Substitutions in a minibinder against a bacterial TPP-binding domain protein

Target sequence: MADTNTNLHADIDRGYEQLFRQNRLPHLWCPGCGNGTALKCIAEAIEGADGITQDNTVIVSGIGCSSRGSGYMDFDTVHTAHGRAIPFATGIKLARPELNVVVITGDGDCTAIGGNHFLHGCRRNVDLTVVLFNNNIYGMTGGQTSPTTPAGMSTTTAPYGTVDRVLDACRIAEAAGATYVARSTAFHVKHLTQMIAGGLGSHGFSLIEAIVQCPTAYGRRNKMGAPAAMLSWMRDHAVMKSAWDKLPPEKRTPDKFPIGLLCAYEGAEYGAANTEIMRRAGGL

Starting binder sequence: VRQTDDGIVVRFEDENGRGVEVVLSEKLPPGLSEEEKRRRLLDALNIAYALAMSSPYMIFVRDYEIVETEDGPVLRLKGAKYIDDSFSLQ

The target is a bacterial protein containing a thiamine pyrophosphate enzyme TPP-binding domain. The 90-residue binder sets its first helix against target Thr37, Phe187, Val189 and the helix around Leu231. The following loop and strand run past target Pro31, Leu25, Phe20 and Tyr16, with target Lys40 near the junction of helix and loop. All structures and binding effects here are computed, and experiments would be needed to confirm them. Each candidate is built from, and compared with, the best design so far, called the incumbent.

Candidate 1 changes glycine 7 to arginine, asparagine 46 to isoleucine, tyrosine 49 to phenylalanine and phenylalanine 60 to lysine. Gly7 has no target contact, helical Asn46 and Tyr49 touch target Phe187 and Val189 respectively, and loop residue Phe60 rests against target Glu17, Phe20, Gln22 and Leu25. When these substitutions are introduced, predicted binding declines. The helix contacts survive, but Lys60 finds no steady partner, suggesting that lysine cannot replace the ring's packing.

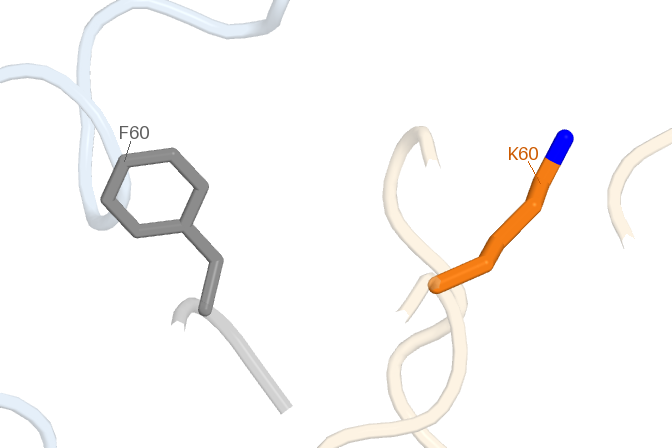
Phenylalanine 60 to lysine, with the old binder overlaid on the new pose; close-ups show old side chains in gray, new ones in orange and target residues in blue, though none is near enough here. The close-ups each come from a single predicted structure, whose polar contacts are dashed; a bond that most other predictions lack is treated as absent in the text.

Candidate 2 changes asparagine 46, beside target Phe187, to lysine, and methionine 58, whose backbone hydrogen-bonds to target Lys40, to isoleucine. The pair renders the binder neither more nor less potent in the prediction, and the incumbent stays. Both contacts persist, plausibly because lysine's aliphatic stem can lie against a ring and a backbone bond needs no particular side chain.

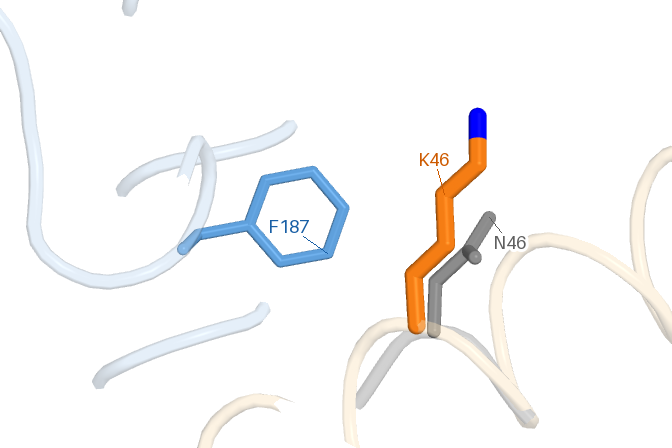
Asparagine 46 to lysine, with target Phe187.

Candidate 3 changes phenylalanine 12 to leucine, asparagine 16 to serine, methionine 58 to isoleucine and isoleucine 59 to leucine. The first two lack target contacts. Met58 and Ile59 bond through their backbones to target Lys40, and Ile59 also packs against target Phe20, Leu25 and Lys40. The variant's predicted affinity increases, and it becomes the incumbent, carrying all four substitutions forward. Ile58 keeps its bond, while Leu59 touches only target Leu25. Binder Asn46 gains a hydrogen bond to the target Phe187 backbone, Tyr57 moves from target Pro26 to Pro31, and Phe60 reaches target Tyr16. The loop may be better seated, but no single substitution can be credited.

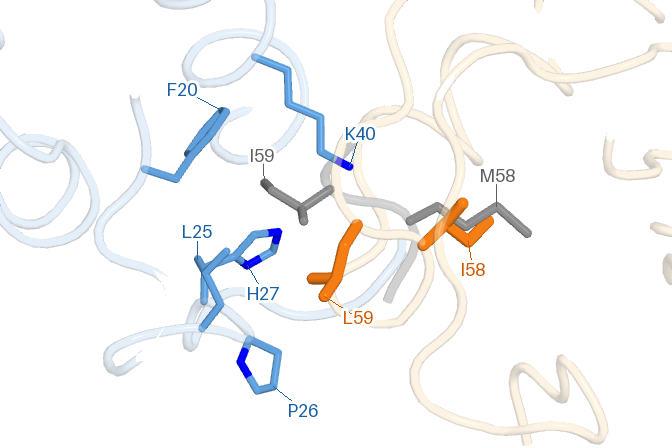
Isoleucine 59 to leucine and methionine 58 to isoleucine, with target Phe20, Leu25 and Lys40.

Candidate 4 changes glutamate 26, which forms a salt bridge with target Arg235, to methionine, and phenylalanine 60, spanning the target patch from Tyr16 to Leu25, to leucine. This leaves a weaker predicted binder. Met26 only grazes target Ser232 and Arg235, and Leu60 retains just target Tyr16. Both the lost charge and the smaller nonpolar surface probably contribute.

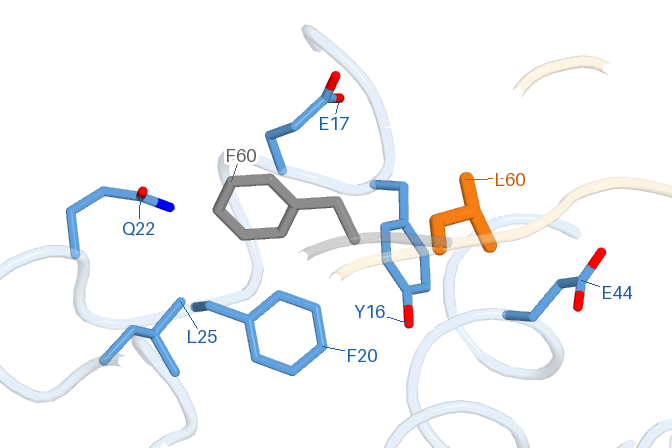
Phenylalanine 60 to leucine, with target Tyr16, Glu17, Phe20, Gln22 and Leu25.

Candidate 5 changes valine 22 to isoleucine, tyrosine 49 to arginine, isoleucine 58 to lysine and phenylalanine 60 to glutamate. Val22 has no target contact, Tyr49 touches target Val189, Ile58 bonds to target Lys40, and Phe60 covers the patch around target Phe20. The set appears to compromise modelled binding severely. No reliable binding arrangement emerges, so explanations are tentative, but Glu60 could sit near target Glu17 and Lys58 near target Lys40, pairing like charges.

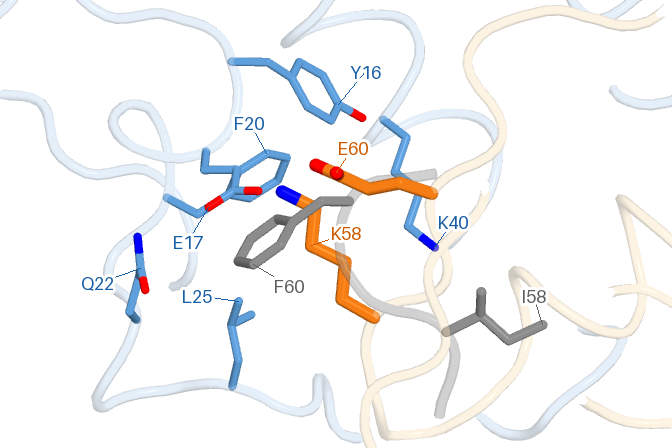
Phenylalanine 60 to glutamate and isoleucine 58 to lysine, overlaid on the incumbent's pose with target Glu17, Phe20 and Lys40.

Candidate 6 changes methionine 53 to phenylalanine, leucine 59 to phenylalanine, phenylalanine 60 to asparagine and isoleucine 83 to leucine. Helical Met53 packs against target Thr37, Lys40 and Val189, Leu59 against target Leu25, Phe60 against its usual patch and Ile83 against target Pro26. With these in place, predicted binding declines. Phe53 loses target Val189 and the backbone bond to Lys40, Asn60 touches only target Glu17, and Leu83 disengages. Phe59 adds target Phe20, apparently too little to compensate.

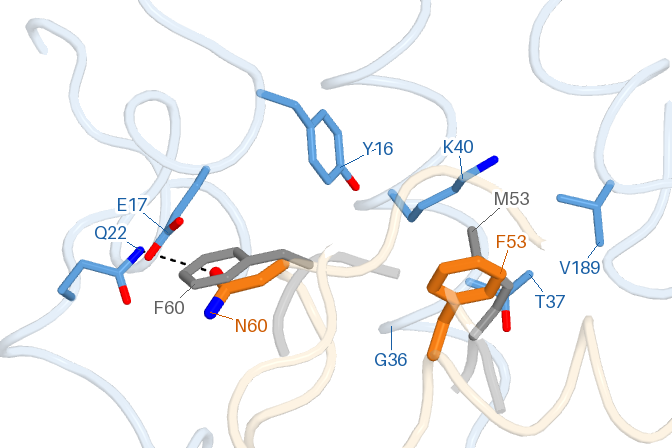
Methionine 53 to phenylalanine and phenylalanine 60 to asparagine, with target Glu17, Thr37, Lys40 and Val189.

Candidate 7 changes alanine 52, a helix residue that skims target Lys40, to leucine, and leucine 89, which rests on target Met224, to proline. The pair renders the binder less potent in the model. Leu52 gains no real contact and Pro89 has no steady partner, so the binder's tail may have lost a useful nonpolar hold.

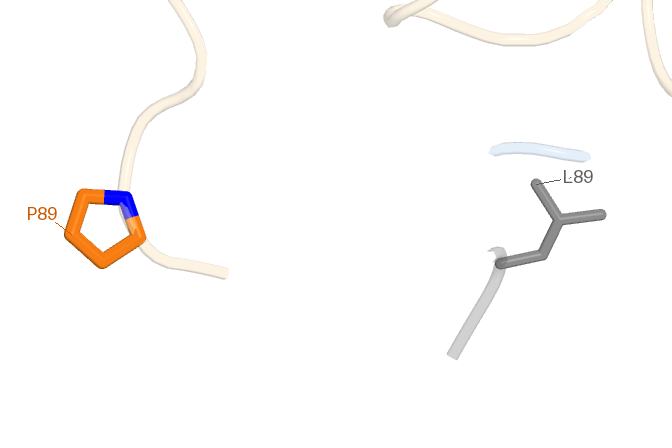
Leucine 89 to proline, with the old binder overlaid on the new pose and no target residue in range.

Candidate 8 changes proline 56, set against target His27 and Pro31, to tyrosine, and phenylalanine 60, on the patch around target Phe20, to threonine. The variant's predicted affinity falls sharply. Tyr56 adds target Pro26, but Thr60 loses target Gln22 and Leu25. The binder shifts, breaking the hydrogen bond from its Ser54 to the target Gly32 backbone. Proline's rigidity and phenylalanine's breadth may both help position the loop.

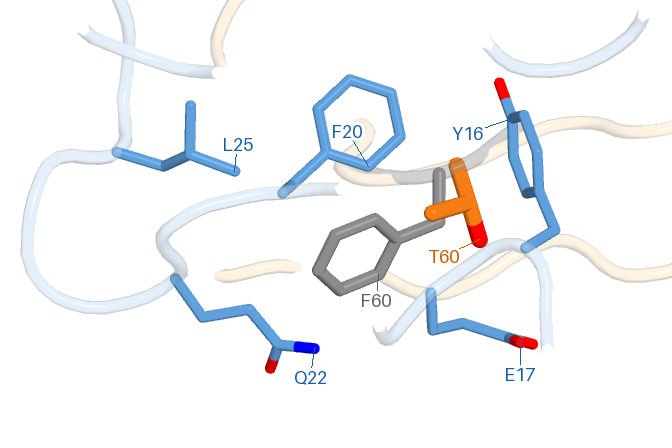
Phenylalanine 60 to threonine, with target Tyr16, Glu17, Phe20, Gln22 and Leu25.

Candidate 9 changes tyrosine 57, on target Pro31, to phenylalanine, and arginine 62 to glutamate. Arg62, on a strand, packs against target Tyr16 and forms a salt bridge with target Glu47. The result is a weaker predicted binder. Both new residues scarcely reach the target, and binder Phe60 loses much of its packing. Reversing the charge opposite target Glu47 is a likely cause.

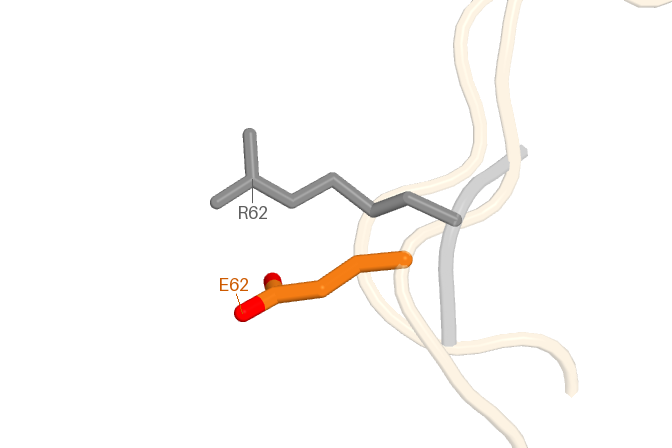
Arginine 62 to glutamate, with the old binder overlaid on the new pose and no target residue in range.

Candidate 10 changes two helix residues, leucine 51 to valine and serine 54 to tyrosine. Leu51 packs against target Pro227 and Leu231. Ser54 lies against target Gly32, hydrogen-bonding to its backbone and, through its own backbone, to target His27 and Thr37. The pair appears to compromise predicted binding greatly. The complex cannot be modelled with confidence. Tyrosine probably overfills the space occupied by serine, while valine is shorter than leucine and less suited to a helix.

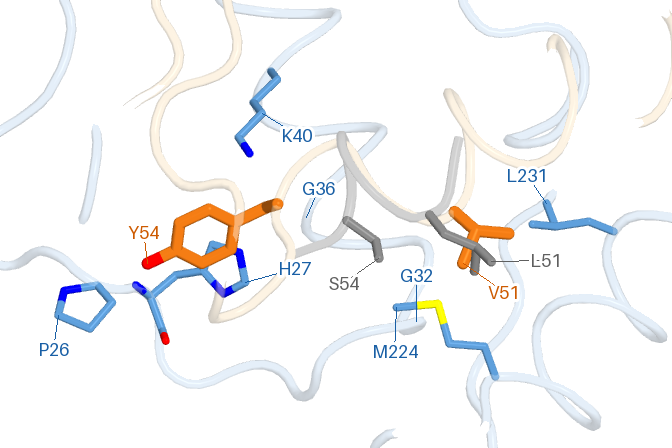
Serine 54 to tyrosine and leucine 51 to valine, overlaid on the incumbent's pose with target His27, Gly32 and Leu231.

Candidate 11 changes serine 88, which has no steady contact, to asparagine, and leucine 89, on target Met224, to alanine. When both enter the incumbent, computed binding declines. Neither new residue engages the target, and binder Asn46 loses its bond to target Phe187. As with proline, removing leucine's nonpolar reach may be responsible.

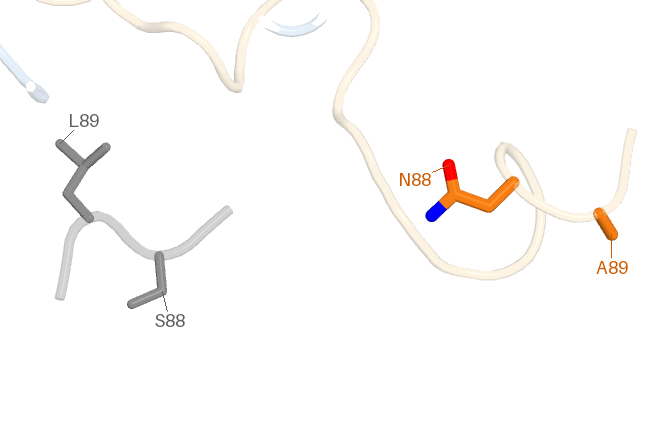
Leucine 89 to alanine and serine 88 to asparagine, with the old binder overlaid on the new pose and no target residue in range.

Candidate 12 changes valine 9 to isoleucine, tyrosine 49 to phenylalanine, methionine 53 to tyrosine and lysine 81 to valine. Val9 lacks target contacts, Tyr49 touches target Val189, Met53 lies among target Thr37, Lys40 and Val189, and Lys81 pairs with target Glu17. The set renders the binder far less potent in the prediction. Tyr53 adds a hydrogen bond to target Tyr16, but the binder shifts, Phe49 and Val81 make only glancing contact, and the salt bridges from Lys81 and from binder Asp43 to target Arg235 disappear. A rigid ring at position 53 may displace the helix.

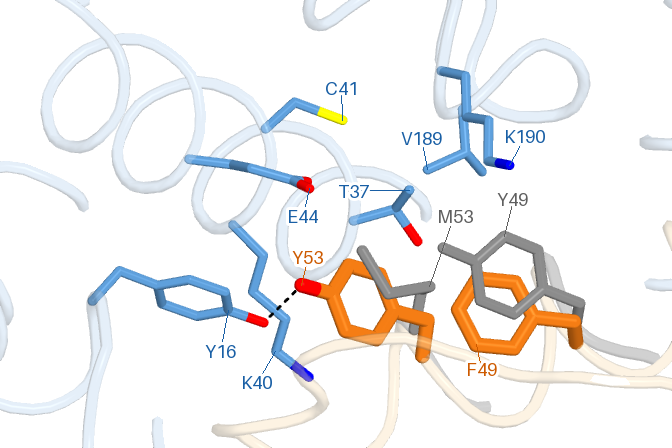
Methionine 53 to tyrosine and tyrosine 49 to phenylalanine, with target Tyr16, Thr37, Lys40 and Val189.

Candidate 13 changes proline 56, against target His27 and Pro31, to leucine, and arginine 62, which meets target Tyr16 and Glu47, to tyrosine. The variant's modelled affinity drops steeply. Leu56 loses target Pro31, and Tyr62 keeps target Tyr16 but cannot form the salt bridge. The binder again shifts and its Ser54 releases target Gly32, consistent with Pro56 shaping the loop.

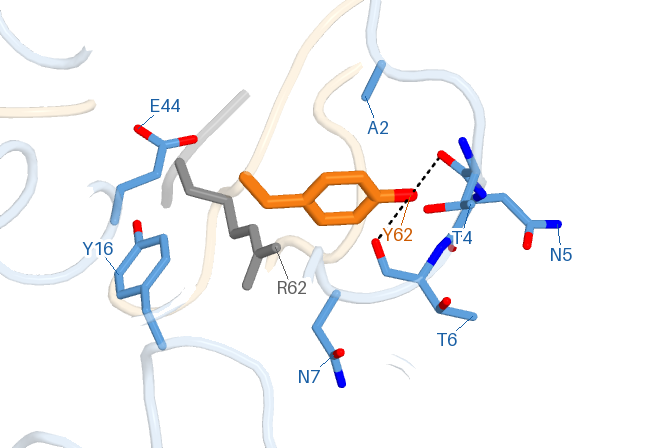
Arginine 62 to tyrosine, with target Tyr16 and Glu44.

Candidate 14 changes glutamine 3 to glutamate and valine 20 to serine, both strand positions without steady target contact. This leaves a stronger predicted binder, which becomes the incumbent with both substitutions. Neither new residue touches the target, while binder Val61 loses its packing on target Lys40 and Lys81 its salt bridge to target Glu17. The contacts do not explain the gain.

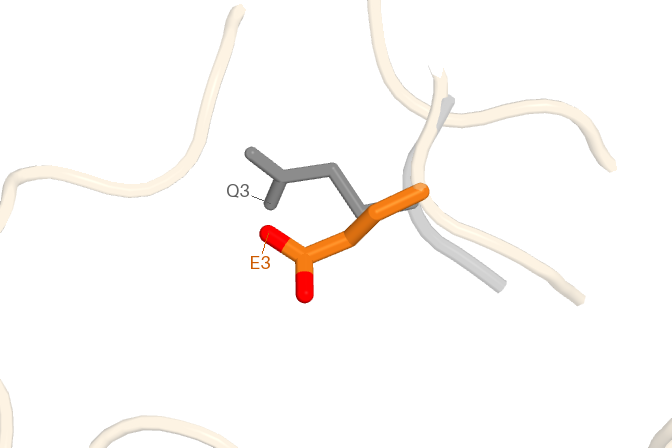
Glutamine 3 to glutamate, with no target residue in range.

Candidate 15 changes glutamate 26 to arginine, serine 55 to asparagine, tyrosine 57 to leucine and valine 61 to tyrosine. Glu26 pairs with target Arg235, Tyr57 rests on target Pro31, and the backbones of Ser55 and Val61 bond to target Lys40 and Tyr16 respectively. The set appears to compromise computed binding heavily. Asn55 keeps its bond, but Arg26 sits near the like-charged target Arg235, Leu57 moves to target Pro26, and Tyr61 loses its backbone bond. Binder Gln90 also releases target Pro227 and Ala228. Repulsion and an unsettled loop are both plausible causes.

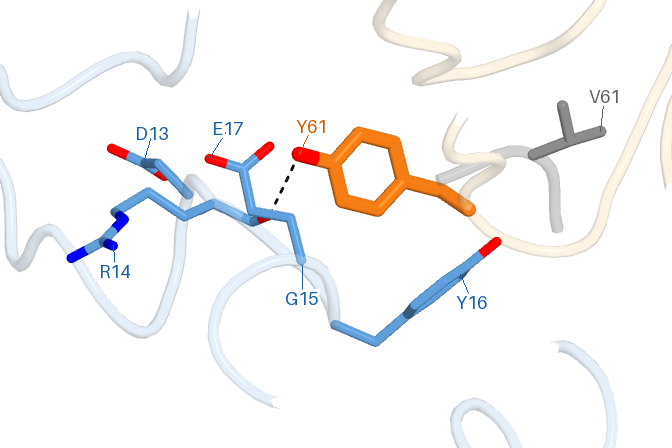
Valine 61 to tyrosine, with the old binder overlaid on the new pose near target Gly15, Tyr16 and Glu17.

Candidate 16 changes leucine 59, on target Leu25, back to isoleucine, and aspartate 63, salt-bridged to target Lys190, to glutamate. When these are introduced, predicted binding declines steeply. Ile59 still touches target Leu25, but Glu63 hardly reaches target Lys190, and binder Val61 loses its bond to target Tyr16. Charge and polarity are conserved, so side-chain length or branching probably matters.

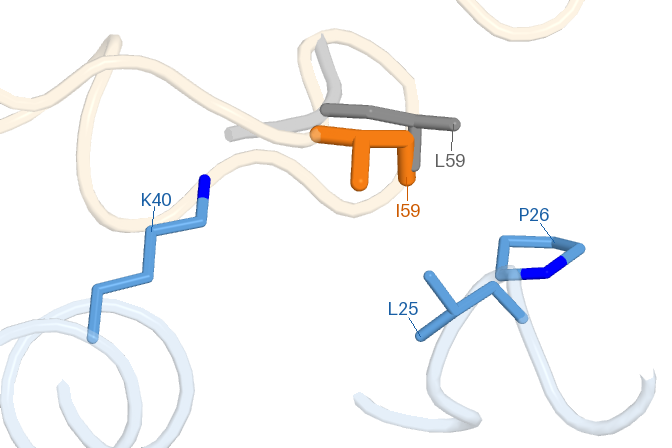
Leucine 59 to isoleucine, with target Leu25, Pro26 and Lys40.

Candidate 17 changes methionine 53, among target Thr37, Lys40 and Val189, to tyrosine, and proline 56, against target His27 and Pro31, to tyrosine. The pair renders the binder much less potent in the model. Tyr53 keeps its packing, but Tyr56 touches only target Pro26. Backbone bonds from binder positions 53 and 55 to target Lys40, and from Ser54 to target Thr37, are lost. The rings probably distort the end of the helix.

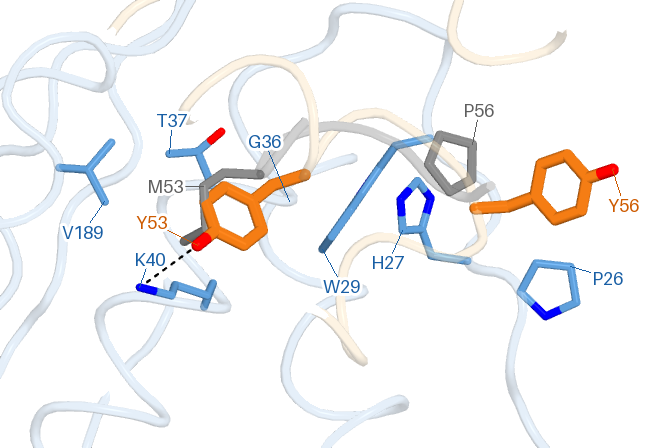
Methionine 53 to tyrosine and proline 56 to tyrosine, with target Pro26, His27, Thr37, Lys40 and Val189.

The best design overall is candidate 14, predicted to bind far better than the start and with a confidently modelled interface. It carries Glu3, Leu12, Ser16, Ser20, Ile58 and Leu59.

Final binder sequence: VRETDDGIVVRLEDESGRGSEVVLSEKLPPGLSEEEKRRRLLDALNIAYALAMSSPYILFVRDYEIVETEDGPVLRLKGAKYIDDSFSLQ

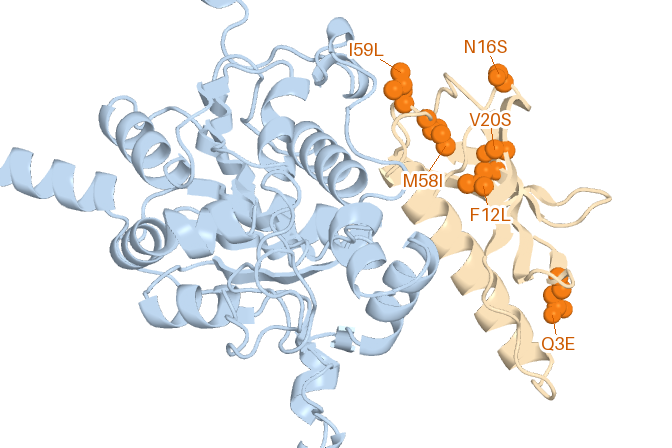
The final complex, with the target in pale blue, the binder in pale orange and side chains that differ from the start as orange spheres.

The predictions favor a binder helix with nonpolar Ile47, Ala50 and Leu51 against target Leu231 and its neighbors, Tyr49 on target Val189, a flexible methionine at 53 and a small serine at 54 beside target Gly32. In the loop, they favor Pro56 and Tyr57 on target Pro31, backbone bonds to target Lys40, Leu59 on target Leu25, and Phe60 across target Tyr16, Glu17, Phe20 and Leu25. Around this core, they favor binder Glu26 opposite target Arg235, Arg62 opposite target Glu47, Asp63 opposite target Lys190, and leucine at 89 in the tail.

They disfavor rings at binder positions 53, 54 and 56, smaller or polar residues at 60, and removing or reversing the paired charges. Because every candidate combines substitutions, each positional preference remains an inference.